Student: The site on this Micrococcaceae DUF4333 domain-containing protein is mostly strands and loops, mixing threonines and small hydrophobic side chains with a few charges. How can an antibody Fv grip the greasy parts while satisfying the polar ones?

The target is: MQAPITSTILAVAIAAAGGSYVLEDGINKAHLHNLTADVENCRLELTADFGFTGGHRTQAQASAEVAACKVSSGTLLTVRVAPGGYDYSITGTSVDLPGYTATMDTAAGGGIVIAPPAA

The starting Fv is: VH: QVQLKESGPGLVQPSQTLSLTCTVSGFSLTSYGVNWVRQATGRGLEWMGGVGGNGGTEYNSALKSRLTITRDTSKSQVFLKMHSLQSEDTATYYCARSINLSFWANGHLDAWGQGTTVTVSS VL: DIQMTQSPASLSASLGETVTIECRASEDIDLFLAWYQQKPGKSPQLLIYNAKMLNTGVPSRFSGSGSGTQYSLKINSLQSEDVASYFCQHYLTDPATFGGGTKLELK

Predicted structure:
Amino acid sequence: MQAPITSTILAVAIAAAGGSYVLEDGINKAHLHNLTADVENCRLELTADFGFTGGHRTQAQASAEVAACKVSSGTLLTVRVAPGGYDYSITGTSVDLPGYTATMDTAAGGGIVIAPPAA
Amino acid sequence: QVQLKESGPGLVQPSQTLSLTCTVSGFSLTSYGVNWVRQATGRGLEWMGGVGGNGGTEYNSALKSRLTITRDTSKSQVFLKMHSLQSEDTATYYCARSINLSFWANGHLDAWGQGTTVTVSS
Amino acid sequence: DIQMTQSPASLSASLGETVTIECRASEDIDLFLAWYQQKPGKSPQLLIYNAKMLNTGVPSRFSGSGSGTQYSLKINSLQSEDVASYFCQHYLTDPATFGGGTKLELK
């Protein structure tokens, strides 16, 4: 289980954002909150569908389900289904957060992990 | 800041084994994946394989029979070993960081090393 | 394996022009597509990930679009520093295949 990585990555993301931080940091936090919520709400929609699918999905099925999720303006969600069809990973990105990703992976406990840009 | 740097021999003879090291800084190998990509002179980029933050490895099927990727997380190093080299393996070899926080080794590559050139000649 | 076909292989354009580079996947890659810029003698650098999201520090004159099997990189108002080779890459499944590249030159 990689739960400790989630906390470390989030802390690094906040510290590494750089620039005029007082105002931009607050704006980034609001955008990150919205992005995180978009990923979590979509995960909940897929979880609610579990009873109809038996927990197994093809990539095409998962993609269609994620495409139907309602998200904040500027958010794009994508999904990858693991081999076997029972685990999946939803990745969220936002036009307001260049270089960021927010990822939920069912095989890693389902927490949302923020990866900041490399720079 | 995120950095990756490749090192290894510049010249190798056919049939020998290539050993390359990618040394990283500014991130943990348990939080991000590292992939190897090569580029022959005047040619495109070829994804070779990678190791994810969870330690899982994935390989290009065309290279899988002779390629091994390993890592030492305490030394912040990722290793590439490729057996049975031929002249077609002459290329610049890059390591690059992937956003891979789960069971996949690949992903978009958001930081790249400078590359190391390997020539395979008799 | 998913094949990535990139066109054109080379492109000449003048400063200030808009150029478009195309990338086609042999299968639906569901926005799992990145674009890279490689300047002569340098390593590739990420421009765009997830088809249309700009990486940090990338000028807004770059944009990505597309869905399914068809994707495009657009460079508005071409600058001299944009002289480079451009590569697309999918990362939906293994192997994460690259396109053949597009060499962009100034006229």

Tutor: The structures and binding effects here are computed estimates, untested by experiment. Numbering is sequential along each chain, with H: for heavy, L: for light and no prefix for the target. Each mutant is compared with the parent sequence, the best design so far.

Student: H:F103, in CDR-H3, touches A82, D105 and A107, and L:L92, in CDR-L3, touches Q59 and R80. What would you expect from H:F103Y/L:L92P?

Tutor: Much weaker predicted binding, with no reliable docked arrangement. The added hydroxyl may fit poorly, or proline may distort CDR-L3.

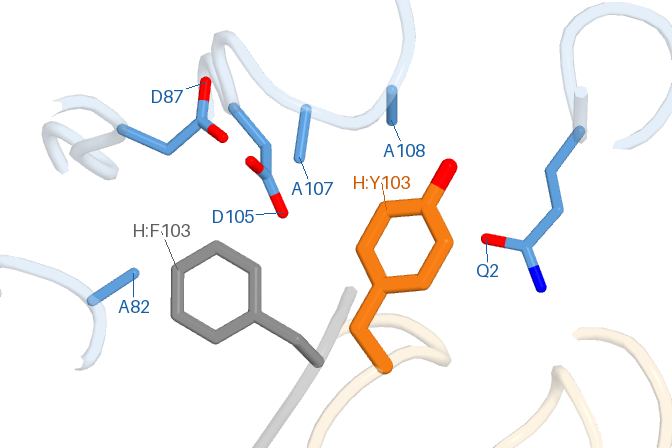
H:F103Y overlaid on the parent's pose near A82, D105 and A107, with the old side chain gray, the new one orange and target residues blue. The close-ups each come from a single predicted structure, whose polar contacts are dashed; the description keeps to bonds found in a majority of the models.

Student: H:N106, in CDR-H3, hydrogen-bonds to R80. Does H:N106S weaken or strengthen the grip?

Tutor: It strengthens the predicted grip greatly, and becomes the parent sequence. The hydrogen bond to R80 now involves backbone. Perhaps the smaller side chain lets the loop settle better against the arginine.

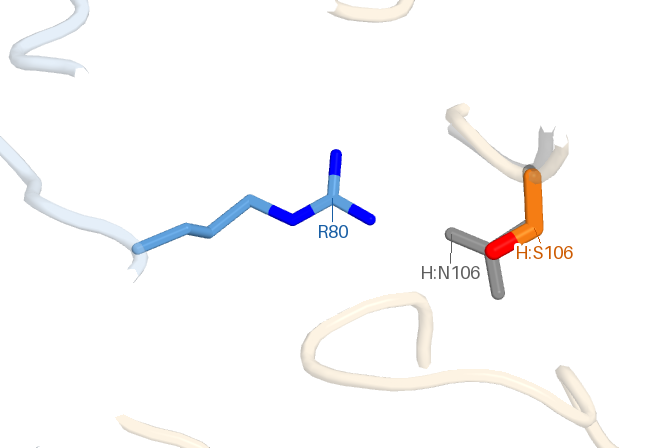
H:N106S beside R80.

Student: H:F103 now contacts A82, Y88 and D105, while L:L92 meets Q59 and makes a backbone hydrogen bond to R80. Is H:F103M/L:L92E harmful or helpful?

Tutor: Very harmful, apparently: the prediction finds no convincing complex. Methionine lacks the flat ring and glutamate puts charge in place of a hydrophobic contact, so either could be responsible.

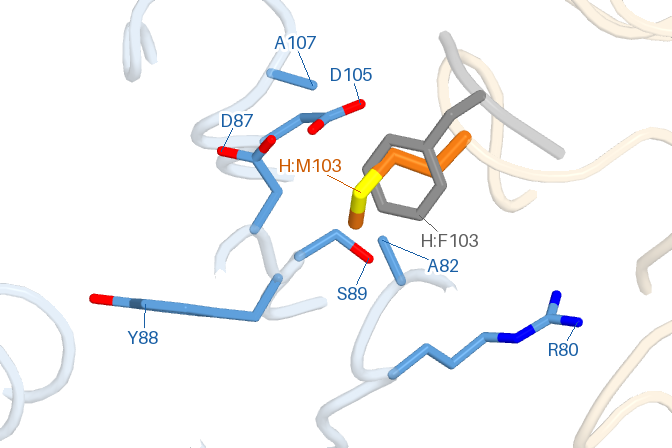
H:F103M with R80, A82, Y88 and D105 nearby.

Student: H:W104, in CDR-H3, lies against R80, A82 and P83, and L:L31, in CDR-L1, against L76 and T78. What should H:W104F/L:L31H do?

Tutor: Probably strengthen binding, so both mutations enter the parent sequence. Phenylalanine covers R80, V81 and P83, histidine keeps L76, and H:S102 loses a backbone hydrogen bond to D105. A smaller ring may suit that ledge, but neither mutation can be credited separately.

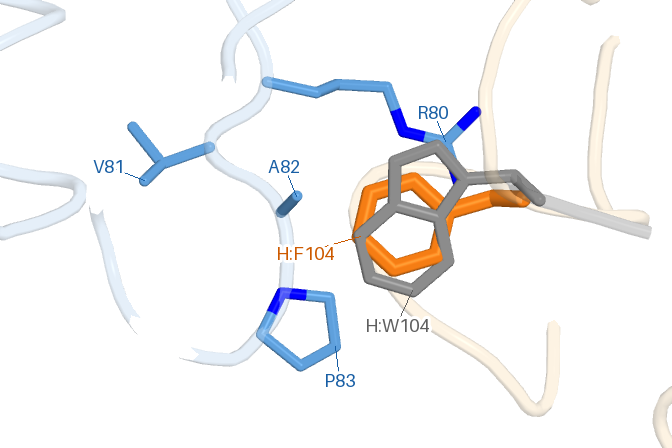
H:W104F alongside R80, V81, A82 and P83.

Student: H:G107, in CDR-H3, has no consistent target contact. Does H:G107D loosen or tighten the hold?

Tutor: Neither; the predicted hold is essentially unchanged, and the parent sequence stays. Aspartate forms a salt bridge with R80 and H:S102 regains its backbone bond, but H:L101 leaves T103 and V113. Those losses, or the cost of stripping water from the charges, may cancel the gain.

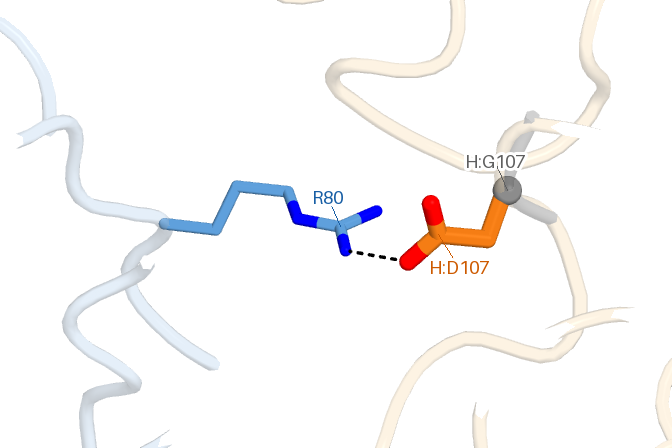
H:G107D beside R80.

Student: In CDR-H3, H:R97 touches A118 and H:N100 hydrogen-bonds to R80. Does H:R97S/H:N100G hurt or help?

Tutor: It is predicted to hurt badly, leaving no dependable binding position. Both side chains are lost or shortened, and glycine's flexibility may also loosen the loop.

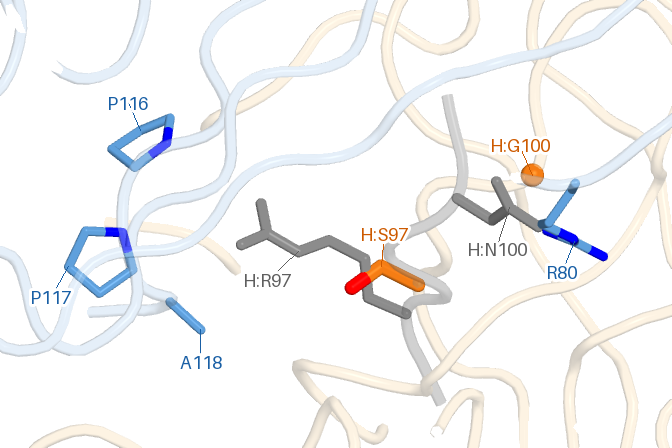
H:R97S/H:N100G with R80, P116, P117 and A118.

Student: In the same loop, H:I99 contacts T101, H:L101 contacts T103 and V113, and H:F103 contacts A82. What do you expect of H:I99L/H:L101F/H:F103P?

Tutor: Probably far weaker binding. Leucine meets A115, the new phenylalanine T103 and D105, and proline A82 and P83, while H:F104 loses P83. Contacts persist but shift, suggesting that hydrophobic side chains of the wrong shape fit this surface poorly.

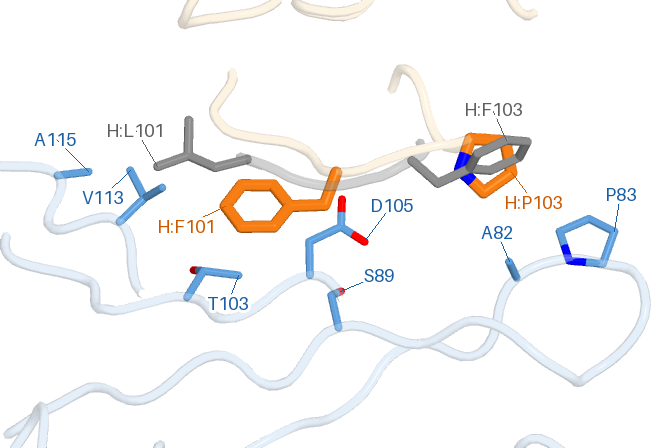
H:L101F/H:F103P near A82, P83, T103 and D105.

Student: L:K52, in CDR-L2, rests against L76. Is the grip weaker or stronger with L:K52R?

Tutor: Neither, as predicted, so lysine stays. Arginine only brushes T75, L76 and V95, while H:F103 picks up D87. The swap preserves the charge, and those neighbors offer no acidic partner.

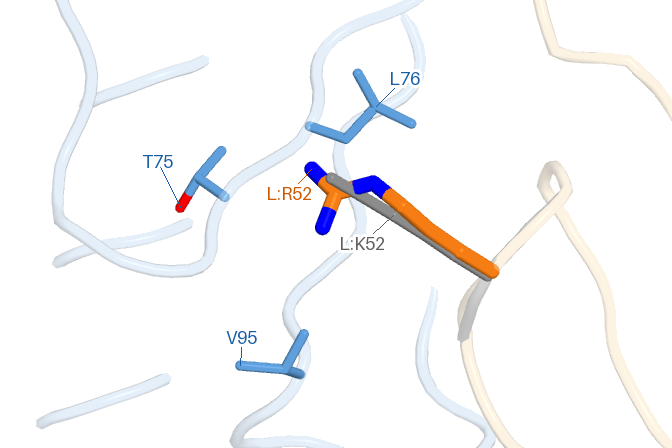
L:K52R near T75, L76 and V95.

Student: H:S102, in CDR-H3, touches D105, and L:F32, in CDR-L1, covers T78, V79 and R80. Is H:S102K/L:F32S harmful or helpful?

Tutor: Apparently neither in the prediction, and it is not kept. Lysine contacts D105, with a backbone hydrogen bond, while serine merely grazes T78. CDR-H3 gains contacts with A82, D87 and S89 but loses P83 and V113. Gains may offset the missing ring, so I cannot call L:F32 dispensable.

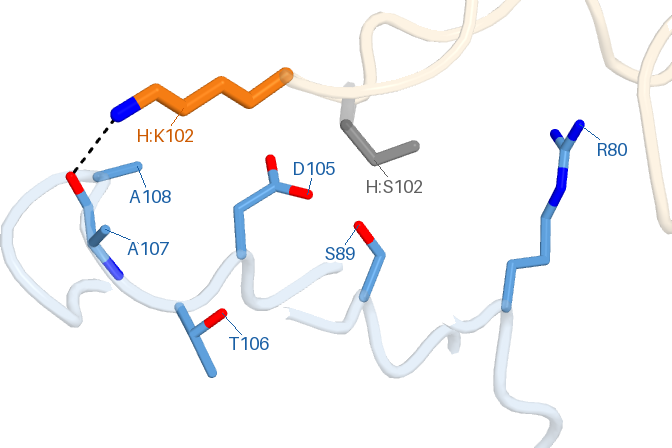
H:S102K near D105, T106 and A107.

Student: L:L54, in CDR-L2, hydrogen-bonds to G99, backbone to backbone. What would L:L54K do, if anything?

Tutor: Probably nothing to binding, and the parent sequence stands. The same bond persists, presumably because it needs neither side chain.

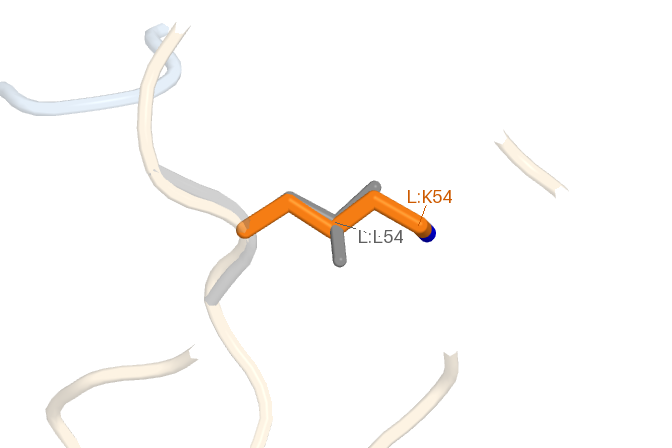
L:L54K, with no target residue close enough to draw.

Student: H:I99 touches T101, and H:F104 touches R80, V81 and P83. L:N50, in CDR-L2, sits against T93 and hydrogen-bonds to it. Does H:I99P/H:F104S/L:N50D weaken or strengthen the grip?

Tutor: It weakens the predicted grip severely, and no trustworthy complex emerges. A constrained backbone, a missing ring and a new charge beside T93 are all plausible causes.

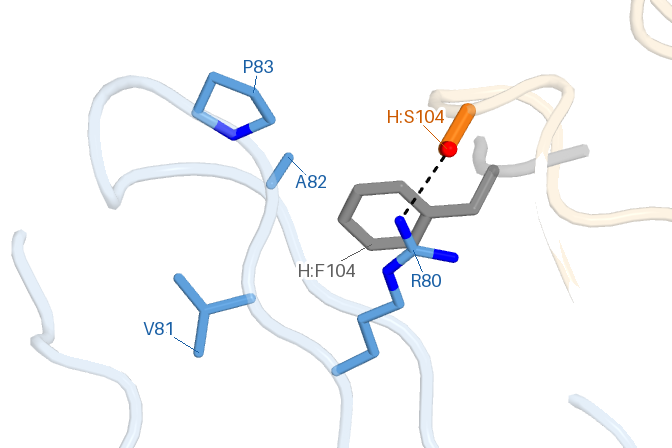
H:F104S near R80, V81, A82 and P83.

Student: H:G107 has no lasting contact, L:K52 touches L76, and L:T93, in CDR-L3, skims R80. Does H:G107D/L:K52R/L:T93N harm or help?

Tutor: It is predicted to help, and all three join the parent sequence. Aspartate bridges to R80, arginine lies against L76, and asparagine makes no regular contact. H:S102 regains its backbone bond to D105, H:D110 reaches A118, and H:L101 trades T103 and V113 for D105. The first two mutations were each neutral alone, so the benefit may come from L:T93N or from the combination; the contacts do not settle it.

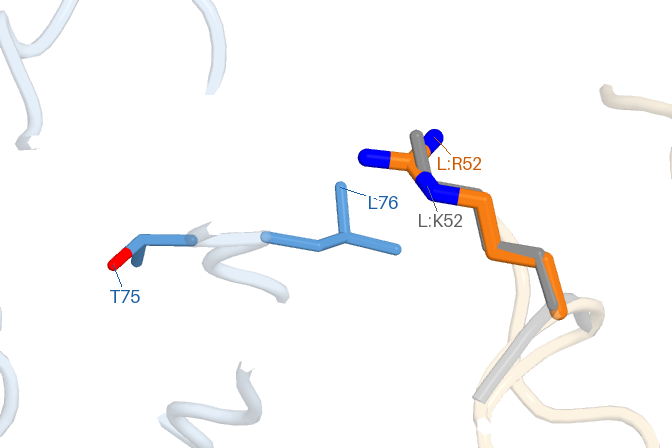
L:K52R beside T75 and L76.

Student: H:D107 now has that salt bridge, and L:Y91, in CDR-L3, has a backbone hydrogen bond to R80. What do you expect from H:D107N/L:Y91F?

Tutor: Probably weaker binding, so it is dropped. Asparagine hardly reaches R80, while phenylalanine keeps the backbone bond. L:H31 loses T78 and L:Y49 gains T101. The lost charge pairing is a likely contributor, although adding it alone gave no gain earlier, and the missing tyrosine hydroxyl could matter too.

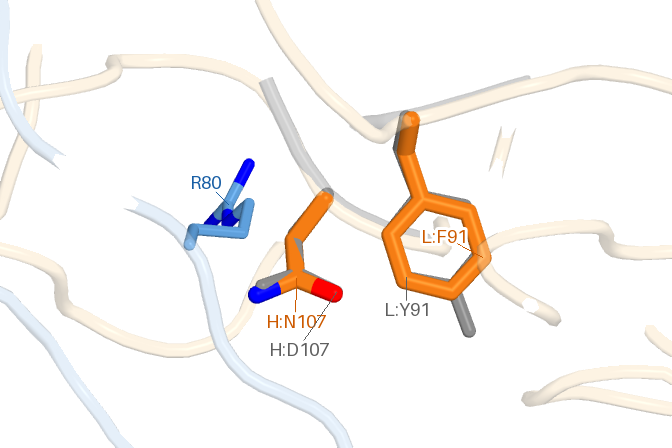
H:D107N/L:Y91F around R80.

Student: L:N55, in CDR-L2, lightly touches P98 and G99. Does L:N55D weaken or strengthen the hold?

Tutor: Neither; the computed hold is about the same, and asparagine stays. Aspartate just skirts P98, G99 and P117, none of which offers it a positive charge.

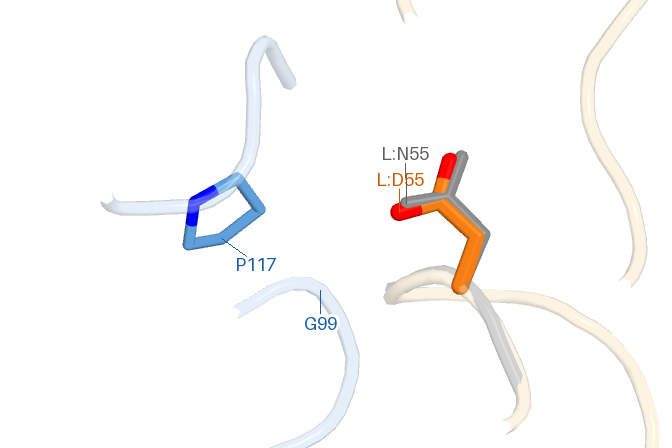
L:N55D near G99 and P117.

Student: H:S102 hydrogen-bonds to D105 through both backbone and side chain, and H:S106 has its backbone bond to R80. L:D30, in CDR-L1, hydrogen-bonds to S63 on a helix. Is H:S102F/H:S106Y/L:D30W harmful or helpful?

Tutor: Very harmful by prediction, with no credible docking. Three small polar residues become bulky aromatics, probably crowding the interface and disrupting hydrogen bonds. Size alone may not explain H:102, where an earlier mutant accommodated lysine.

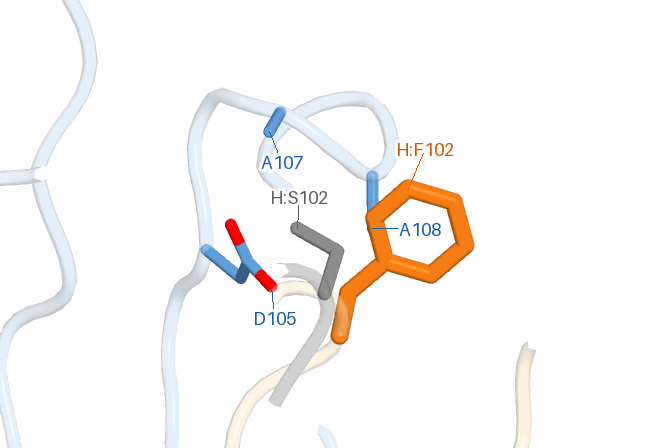
H:S102F overlaid on the parent's pose near D105, A107 and A108.

Student: H:I99 still contacts T101, and L:L92 contacts Q59. What should H:I99M/L:L92A do?

Tutor: Probably weaken binding drastically; the Fv has no well-defined placement. Isoleucine's branching may brace CDR-H3, and alanine may be too short to reach Q59. These modest contacts hardly explain so large a loss, though.

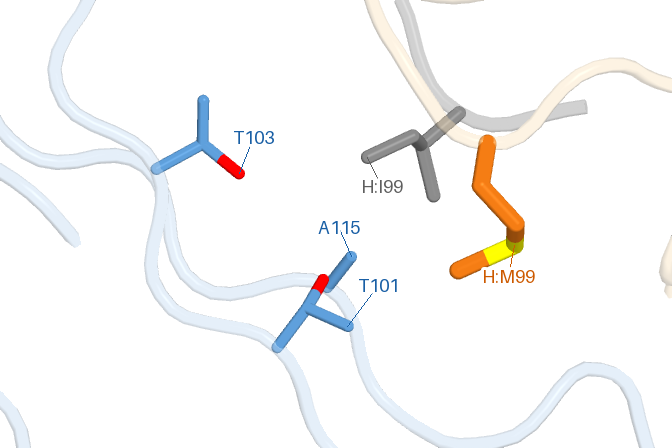
H:I99M near T101, T103 and A115.

Student: H:F103 now nestles among R80, A82, P83, Y88 and S89, and L:N50 still touches and hydrogen-bonds to T93. Does H:F103A/L:N50S weaken or strengthen the grip?

Tutor: It weakens the predicted grip, and is not kept. Alanine retains only A82, and serine makes glancing contact with L76 and T93. H:F104 also loses P83, L:M53 loses L76 and L:T56 loses A119. Both shorter side chains probably leave gaps.

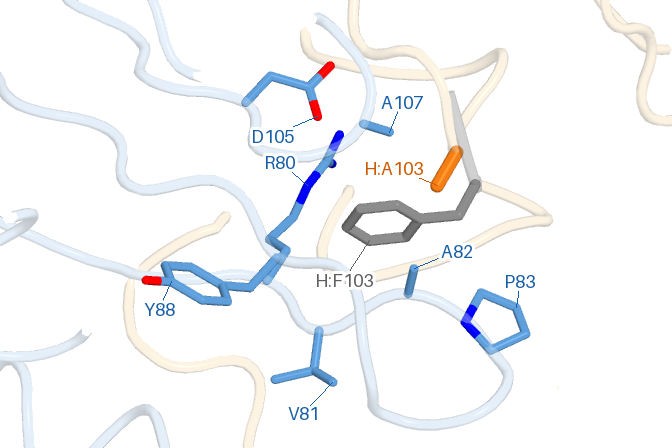
H:F103A near R80, A82, P83 and Y88.

Student: Which design comes out best overall?

Tutor: The one carrying H:W104F/H:N106S/H:G107D/L:L31H/L:K52R/L:T93N. It has a confidently modelled interface and is predicted to bind far better than the starting Fv.

Its sequence is: VH: QVQLKESGPGLVQPSQTLSLTCTVSGFSLTSYGVNWVRQATGRGLEWMGGVGGNGGTEYNSALKSRLTITRDTSKSQVFLKMHSLQSEDTATYYCARSINLSFFASDHLDAWGQGTTVTVSS VL: DIQMTQSPASLSASLGETVTIECRASEDIDHFLAWYQQKPGKSPQLLIYNARMLNTGVPSRFSGSGSGTQYSLKINSLQSEDVASYFCQHYLNDPATFGGGTKLELK

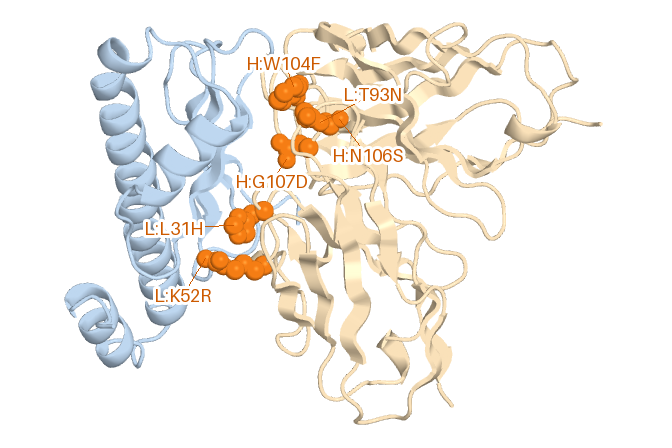
The final complex, with the target pale blue, the binder pale orange and side chains that differ from the start as orange spheres.

Student: So what does this target want from a binder?

Tutor: The predictions favor surrounding R80 with complementary chemistry: serine at H:106, the clearest single gain, aspartate at H:107 in the final combination, a backbone bond from L:Y91, and phenylalanines at H:103 and H:104 that also cover the patch around A82 and P83. D105 suits a hydrogen-bonding partner at H:102. The light chain spans the neighboring strands, with L:H31, L:F32 and L:M53 over L76, T78 and V95, and asparagine at L:50 bonding to T93. The G99 loop is held through its backbone by L:Y49 and L:L54.

They also favor keeping H:I99, H:F103 and L:L92, since every mutant altering one fares worse, though always alongside other mutations. Avoid prolines in the CDR3 loops and loading the small polar positions with aromatics, and expect little from adding charge at L:54 or L:55, where it finds no partner.